Designing a minibinder against an HxlR-type protein

The target is an HTH hxlR-type domain-containing protein from Pseudomonadota.

Target sequence: MDGLLRLISGPWTTFILWQMSQVEKIRFGELKRAVPGISSRVLTERLRKLEGAGLVHREYVPTVPPQVSYSLTKEGWMLRGVLEQMNDVAHKLGLNVPCHMSNSKDAA

Starting binder: SKKIEELIEELVAAARNPFEELVKIAREIPESSDEEEYEKRIEGIMDILRELLEEFFDLLILAIRKAEEEEEE

Computed backbone of the complex, before any changes:
Amino acid sequence: MDGLLRLISGPWTTFILWQMSQVEKIRFGELKRAVPGISSRVLTERLRKLEGAGLVHREYVPTVPPQVSYSLTKEGWMLRGVLEQMNDVAHKLGLNVPCHMSNSKDAA
Amino acid sequence: SKKIEELIEELVAAARNPFEELVKIAREIPESSDEEEYEKRIEGIMDILRELLEEFFDLLILAIRKAEEEEEE
């Protein structure tokens, strides 16, 4: 329940949804870079769960090579306020969250 | 201790909104024409709700621990 335990456990779903709430759509590589520490396998698994739950929409663009993009659905956007409140709490605690990069020592 | 009390109140208030929003999303799950797909979607949403609530509670616990450390008495 300390910050270290949180980092080890990795609440990837929250971080993924937060990053997706910052843009209209995002590609896999972009999202992976926006969530430091997440593996490709975990990100893939989480995106499939979010898609199956109807919170994320997967868009296929028939190019060569094919392009896949992810975006929040209407239901996914309803979580924006929740994510903003969680981010505010983290800032008041001085915790590092992916949206602010891990390198800020005493600054937000 | 007034600072600690205010922080706890803010954290409790912050936790209420996320919980209520997650419940609303669960209630708005649309009916499905395929029973298996509907059940998978419900299970997926419940897993997501659980994960978000757990993370939020972890933040609340951490905040309380920091407040207790600062107070010492």
């Amino acid at each position: 329940m300390d910050g270290l335990l949180r980092l080890i456990s990795g609440p990837w779903t929250t971080f993924i949804l937060w990053q997706m709430s910052q843009v209209e759509k995002i590609r896999f590589g972009e999202l992976k870079r926006a969530v430091p520490g997440i593996s490709s396998r975990v990100l893939t698994e989480r995106l499939r769960k979010l898609e199956g739950a109807g919170l994320v929409h997967r868009e296929y663009v028939p190019t060569v090579p094919p392009q896949v993009s992810y975006s929040l659905t209407k239901e996914g956007w309803m979580l924006r306020g929740v994510l903003e409140q969680m981010n505010d709490v983290a800032h008041k605690l001085g915790l590092n969250v992916p949206c602010h990069m891990s390198n800020s020592k005493d600054a937000a | 201790s007034k600072k600690i009390e205010e922080l706890i109140e803010e954290l409790v208030a912050a936790a209420r909104n996320p919980f209520e929003e997650l419940v609303k999303i669960a209630r708005e799950i649309p009916e499905s024409s395929d029973e298996e797909e509907y059940e998978k979607r419900i299970e997926g949403i419940m897993d997501i709700l659980r994960e978000l609530l757990e993370e939020f509670f972890d933040l609340l616990i951490l905040a309380i621990r920091k407040a207790e450390e600062e107070e010492e008495e």

Every structure and binding outcome here comes from computation, not from experiment.

What happens with P18L/L52M/L59M? The modelled interface improves greatly, and this variant becomes the current lead. On the binder's first helix, Leu18 meets the target's Val82 as proline did, but leucine generally suits a helix better. On the second helix, position 52 trades the target's Thr14 and Leu79 for Thr13 and Leu17, while position 59 extends from target Leu93 to Met86, Val89 and Ala90 as well. Flexible methionine plausibly molds to this nonpolar patch, though the gain cannot be assigned to any one edit.

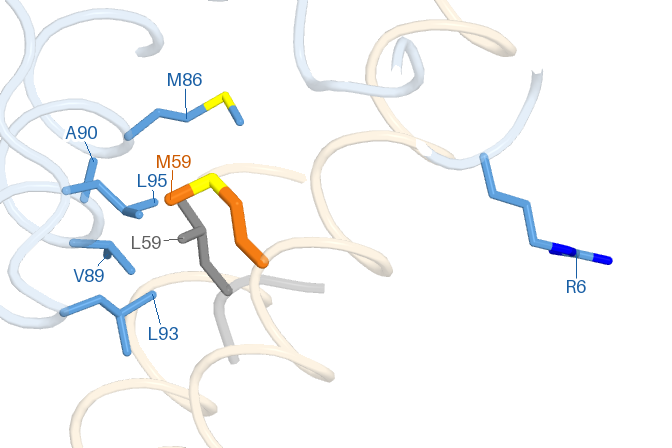
L59M near target Met86, Val89, Ala90 and Leu93, with the old side chain gray, the new one orange and target residues blue. In every panel, a dashed line is a polar contact in that particular model; the text goes by what most predictions agree on, which may be fewer bonds.

How does I25T, in the first helix, fare? It is predicted to bind worse. The binder's Ile25 rests against the target's Leu55, Glu75, Met78 and Leu79, whereas threonine keeps only Met78, and the binder shifts. A smaller, more polar side chain seems a poor match for this largely greasy spot.

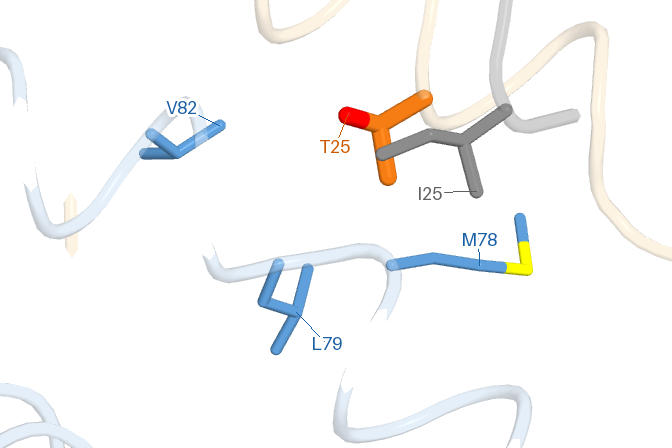
I25T near target Met78, Leu79 and Val82, with the old binder laid onto the new pose.

What about E21Y/R41N/D58H? This variant underperforms in silico. Tyr21, on the binder's first helix, hydrogen-bonds to the target's Glu75 backbone and lies against Met78 and Leu79, while His58, on the second, reaches target Leu7. But the short Asn41 lacks arginine's hydrogen bond to the target's Ala53 backbone, and binder Leu22 and Ile25 both lose packing. The new contacts apparently fail to repay those losses.

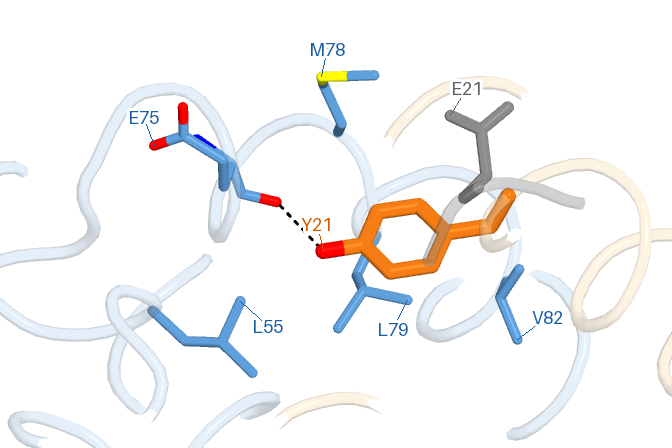
E21Y near target Glu75, Met78 and Leu79.

What does L7P do near the start of the first helix? It is predicted to bind better and joins the current lead. The binder's Leu7 touched target Lys92 and Leu93, while proline touches only Leu93, and binder Ile25 loses target Leu79. The contacts do not explain this gain, which is unusual for a residue that tends to disrupt helices.

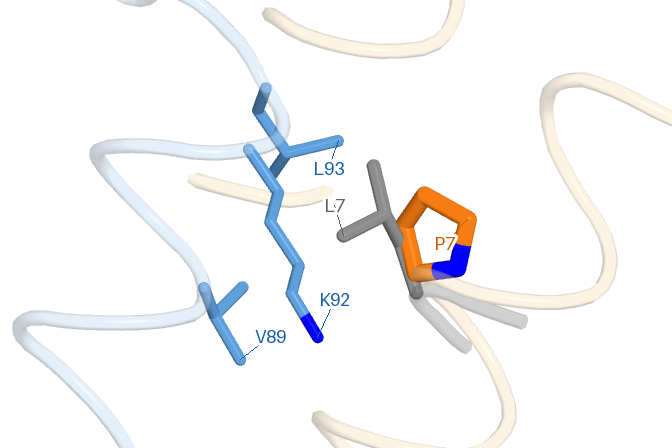
L7P near target Val89, Lys92 and Leu93.

Where does A14Y/N17D/R27P take the design? The modelled interface deteriorates sharply. All three edits sit in the first helix. Ala14 nestled against target Gln85 and Met86, whereas tyrosine meets Gly81, Val82 and Gln85 from a shifted pose. Binder Asp17 loses asparagine's hydrogen bond to target Gln85, and binder Glu10 loses its salt bridge to target Lys92. Position 27 has no lasting contact before or after, but proline there might distort the helix, so several causes are possible.

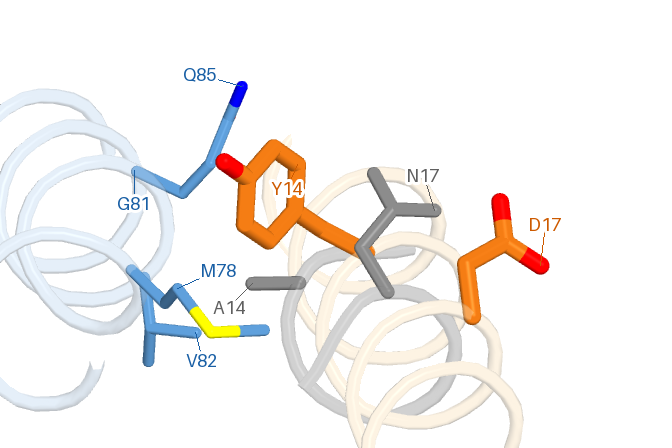
A14Y/N17D near target Gly81, Val82 and Gln85, with the old binder laid onto the new pose.

Does E6R, a charge reversal in the first helix, matter? Predicted binding is essentially unchanged, and the current lead keeps Glu6. Neither side chain holds a contact with the target in this comparison, which probably explains the indifference.

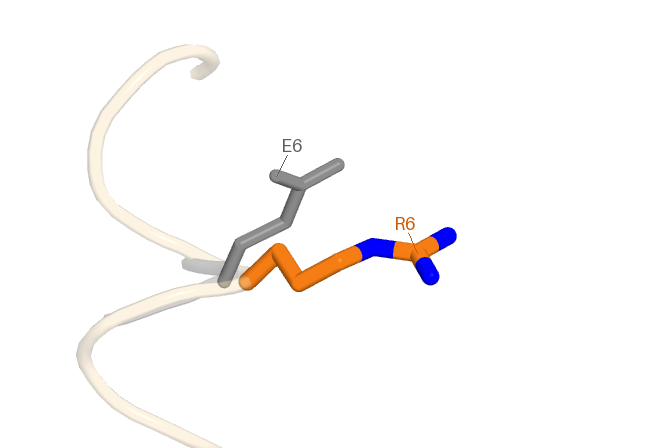
E6R, with no target residue close enough to draw.

How does A14Y/I25T/L62Y compare? It underperforms badly in silico. The binder's Tyr14 now meets target Val89 and Lys92 instead of Gln85 and Met86, and Thr25 keeps target Met78 but loses Glu75. On the second helix, Tyr62 settles against target Leu95, while binder Arg41 lets go of target Ala53. I25T is unfavorable alone and likely contributes, but it need not account for the whole drop.

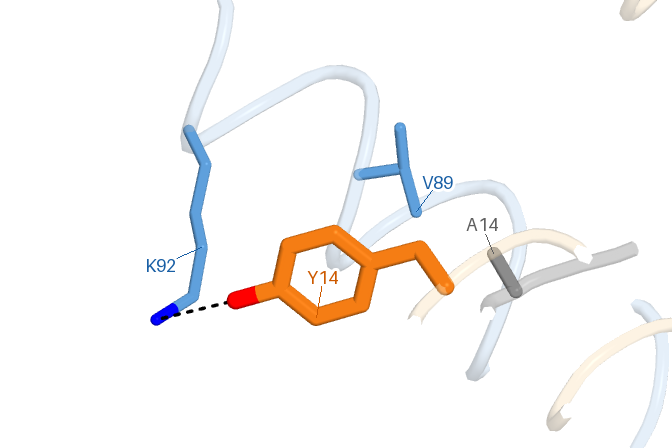
A14Y near target Val89 and Lys92, with the old binder laid onto the new pose.

What comes of K66R, late in the second helix? The variant is about level in silico and is not kept. Lysine hydrogen-bonds to the backbone of target Leu93 and Gly94, while arginine only grazes Leu93. Those bonds at the edge of the site appear to add little.

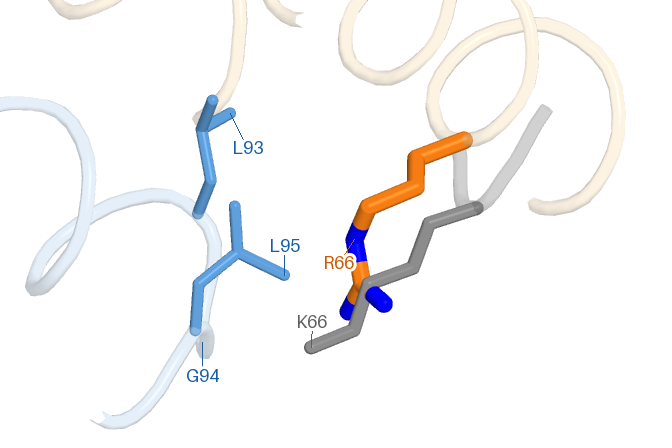
K66R near target Leu93, Gly94 and Leu95.

And A14Y/I61Q/L62Y? Predicted binding stays about the same, so the current lead stands. This time the binder's Tyr14 retains target Gln85 and Met86 and adds Val82. On the second helix, Gln61 brushes target Arg6, and Tyr62 spreads over target Gly3, Leu7 and Leu95. That extra packing may offset the lost salt bridge between binder Glu10 and target Lys92. Tyrosine can evidently be accommodated at position 14, depending on its company.

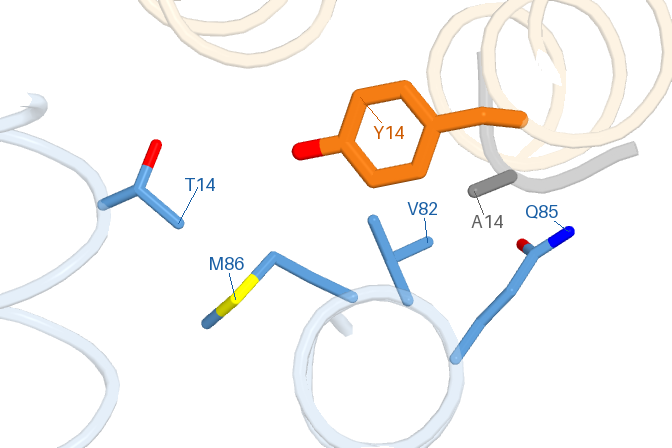
A14Y near target Val82, Gln85 and Met86.

What is the effect of N17Y/L18Y/L62I? The variant is predicted to bind far worse. The binder's Tyr17 gives up the hydrogen bond to target Gln85 and finds no replacement. Its neighbor Tyr18 reaches target Met78 as well as Val82, and binder Ile62 loses leucine's faint touch on target Leu95. The pose moves, perhaps to make room for the adjacent rings, and binder Ala14 comes off target Met86.

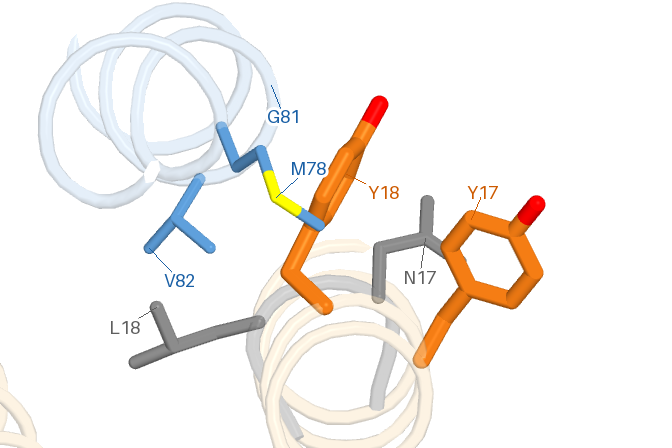
N17Y/L18Y near target Met78, Gly81 and Val82, with the old binder laid onto the new pose.

Does R16I, in the first helix, change the picture? The modelled interface holds steady, and the edit is left behind. Neither arginine nor isoleucine engages the target consistently, so this position probably has little say in the interaction.

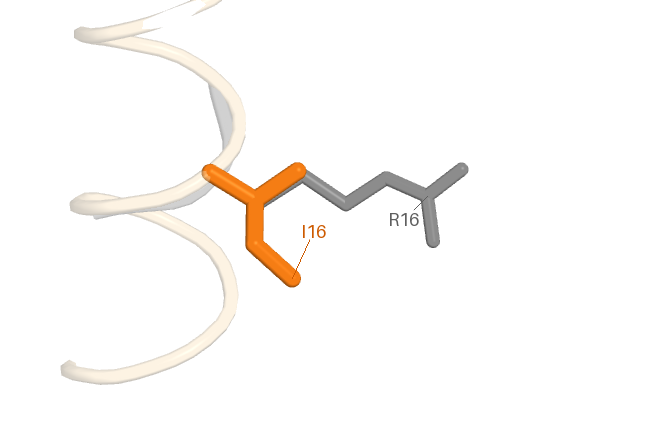
R16I, with no target residue close enough to draw.

How does E21N do? It underperforms the current lead in silico. Both side chains only skim the target's Met78, Leu79 and Val82, so local contacts offer no explanation. The cost may arise farther along the first helix, where binder Leu11 and Ala14 lose target Met86, and binder Glu10 comes near the target's similarly negative Asp88.

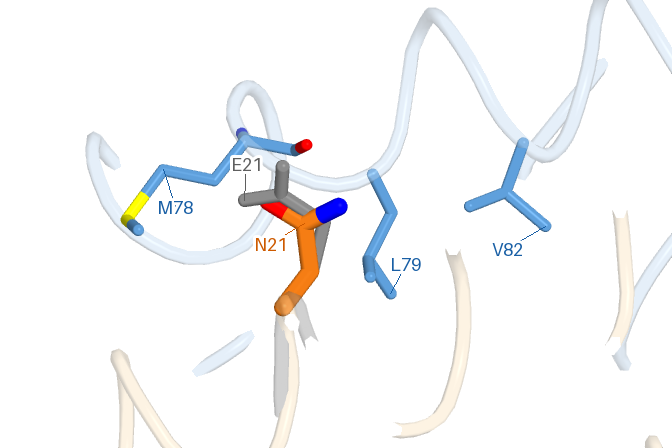
E21N near target Met78, Leu79 and Val82.

What if the edit is N17I alone? The modelled interface deteriorates. Isoleucine leans on target Val82, but its side chain cannot reproduce asparagine's hydrogen bond to target Gln85. This suggests that the polar pairing is worth more than the added nonpolar contact, in keeping with the Asp17 and Tyr17 variants, which also lose it.

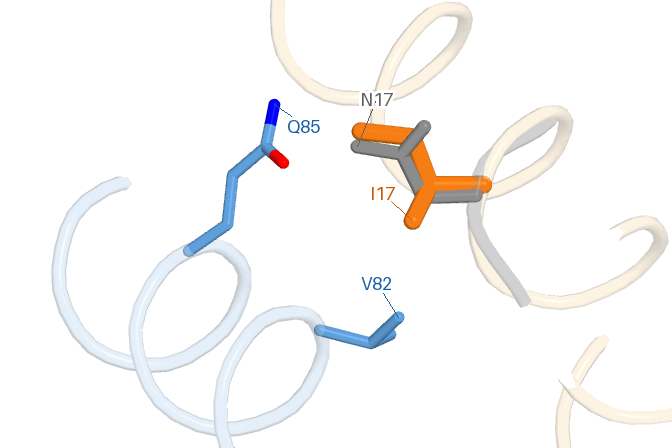
N17I near target Val82 and Gln85.

What does F19R/G44A/E73Q bring? It outperforms the current lead in silico, and all three edits carry forward. In the second helix, Gly44 hardly reached target Ala53, whereas alanine's methyl group sits against both Gly52 and Ala53. Alanine also favors a helix more than glycine does. Binder position 19, in the first helix, and position 73, at the tail, have no lasting target contact before or after. G44A is thus the most visible explanation, although no variant isolates it.

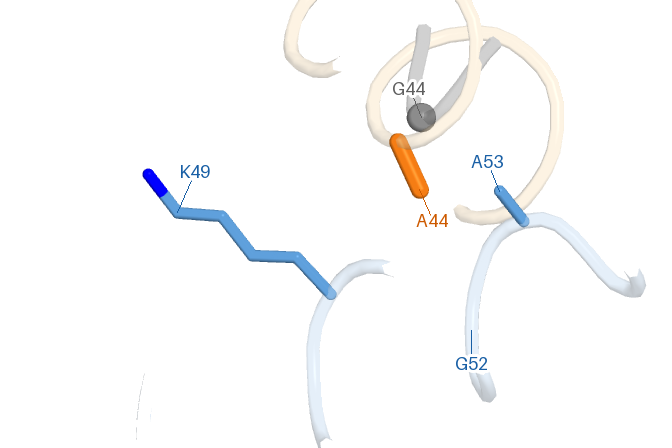
G44A near target Lys49, Gly52 and Ala53.

How does E21L/K40R/L62Y turn out? It is predicted to bind worse. The binder's Leu21 adds target Met78 to the existing Leu79 contact, its Tyr62 presses more closely on target Leu7 and Leu95, and its position 40 stays out of the interface. Meanwhile, binder Glu55 loses a salt bridge to target Arg46, and binder Phe56 parts from target Thr14. These central losses may outweigh the added packing.

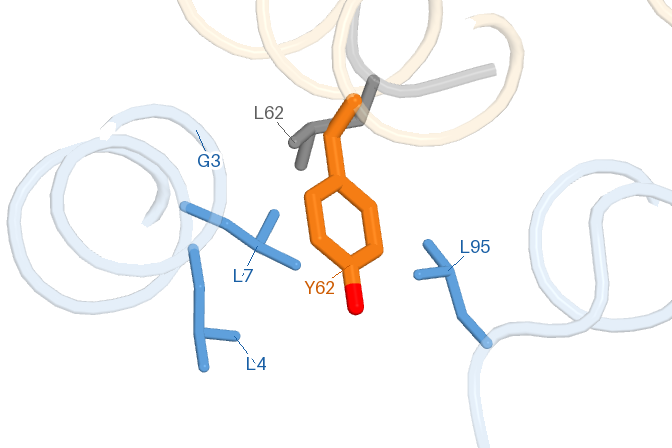
L62Y near target Gly3, Leu4, Leu7 and Leu95.

What follows from I25K/E51D/M52N? The modelled interface deteriorates severely. The binder shifts, and its Lys25 leaves target Leu55 and Met78 to sit beside the target's Lys74, another positive charge. On the second helix, the shorter Asp51 keeps the salt bridge to target Lys49 but loses the hydrogen bond to Thr13. Binder Asn52 keeps target Thr13 and exchanges Thr14 and Leu17 for Leu83. Charge repulsion, shorter reach and polar groups in nonpolar surroundings could all contribute.

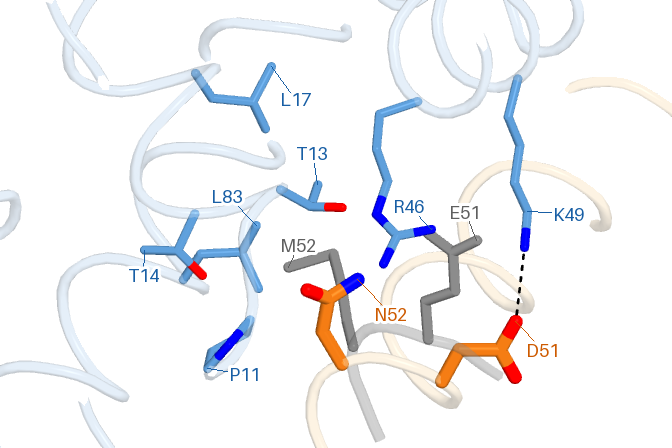
E51D/M52N near target Thr13, Thr14, Leu17, Lys49 and Leu83, with the old binder laid onto the new pose.

The best design overall carries L7P/P18L/F19R/G44A/L52M/L59M/E73Q. It is predicted to bind far better than the start, and its interface is modelled with confidence.

Final binder: SKKIEEPIEELVAAARNLREELVKIAREIPESSDEEEYEKRIEAIMDILREMLEEFFDMLILAIRKAEEEEEQ

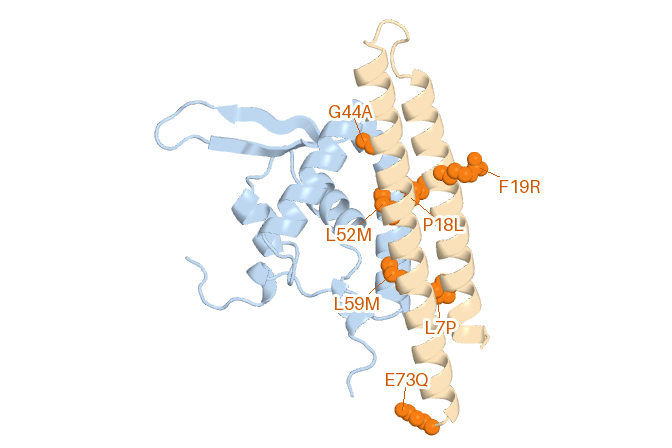
The final complex, with the target pale blue, the binder pale orange and side chains that differ from the start as orange spheres.

Against this target, the predictions favor two helices presenting a broad nonpolar face. On the binder's first helix, Leu11, Ala14, Leu18, Leu22 and Ile25 cover the target's surface from Met78 to Val89, and position 25 appears to need a sizable hydrophobic side chain. On the second, Ile48, Met52 and Phe56 cover target residues including Thr13, Thr14, Leu17 and Leu50, while binder Met59 reaches target Met86, Ala90 and Leu95. Leucine at 18 and flexible methionines at 52 and 59 are favored as a set. A small alanine at 44 fits against target Gly52 and Ala53, and proline is preferred to leucine at binder position 7 for reasons that remain unclear.

The favored designs also keep specific polar partners around that face. Binder Asn17 offers an amide to target Gln85, a preference supported by a single edit. In the final model, the binder's long, acidic Glu51 and Glu55 pair with target Lys49 and Arg46 and hydrogen-bond around target Thr13, while binder Glu10 pairs with target Lys92.

The predictions argue against polar or positive replacements for the binder's Ile25 and against giving up Asn17 or Glu21. Shortening Glu51, making position 52 polar and putting tyrosine at 14 look risky, though that evidence comes only from combined edits. Binder positions 6, 16 and 66 tolerate the edits tried. A bulkier side chain often finds new contacts, but the models rarely reward them when established contacts are lost in exchange.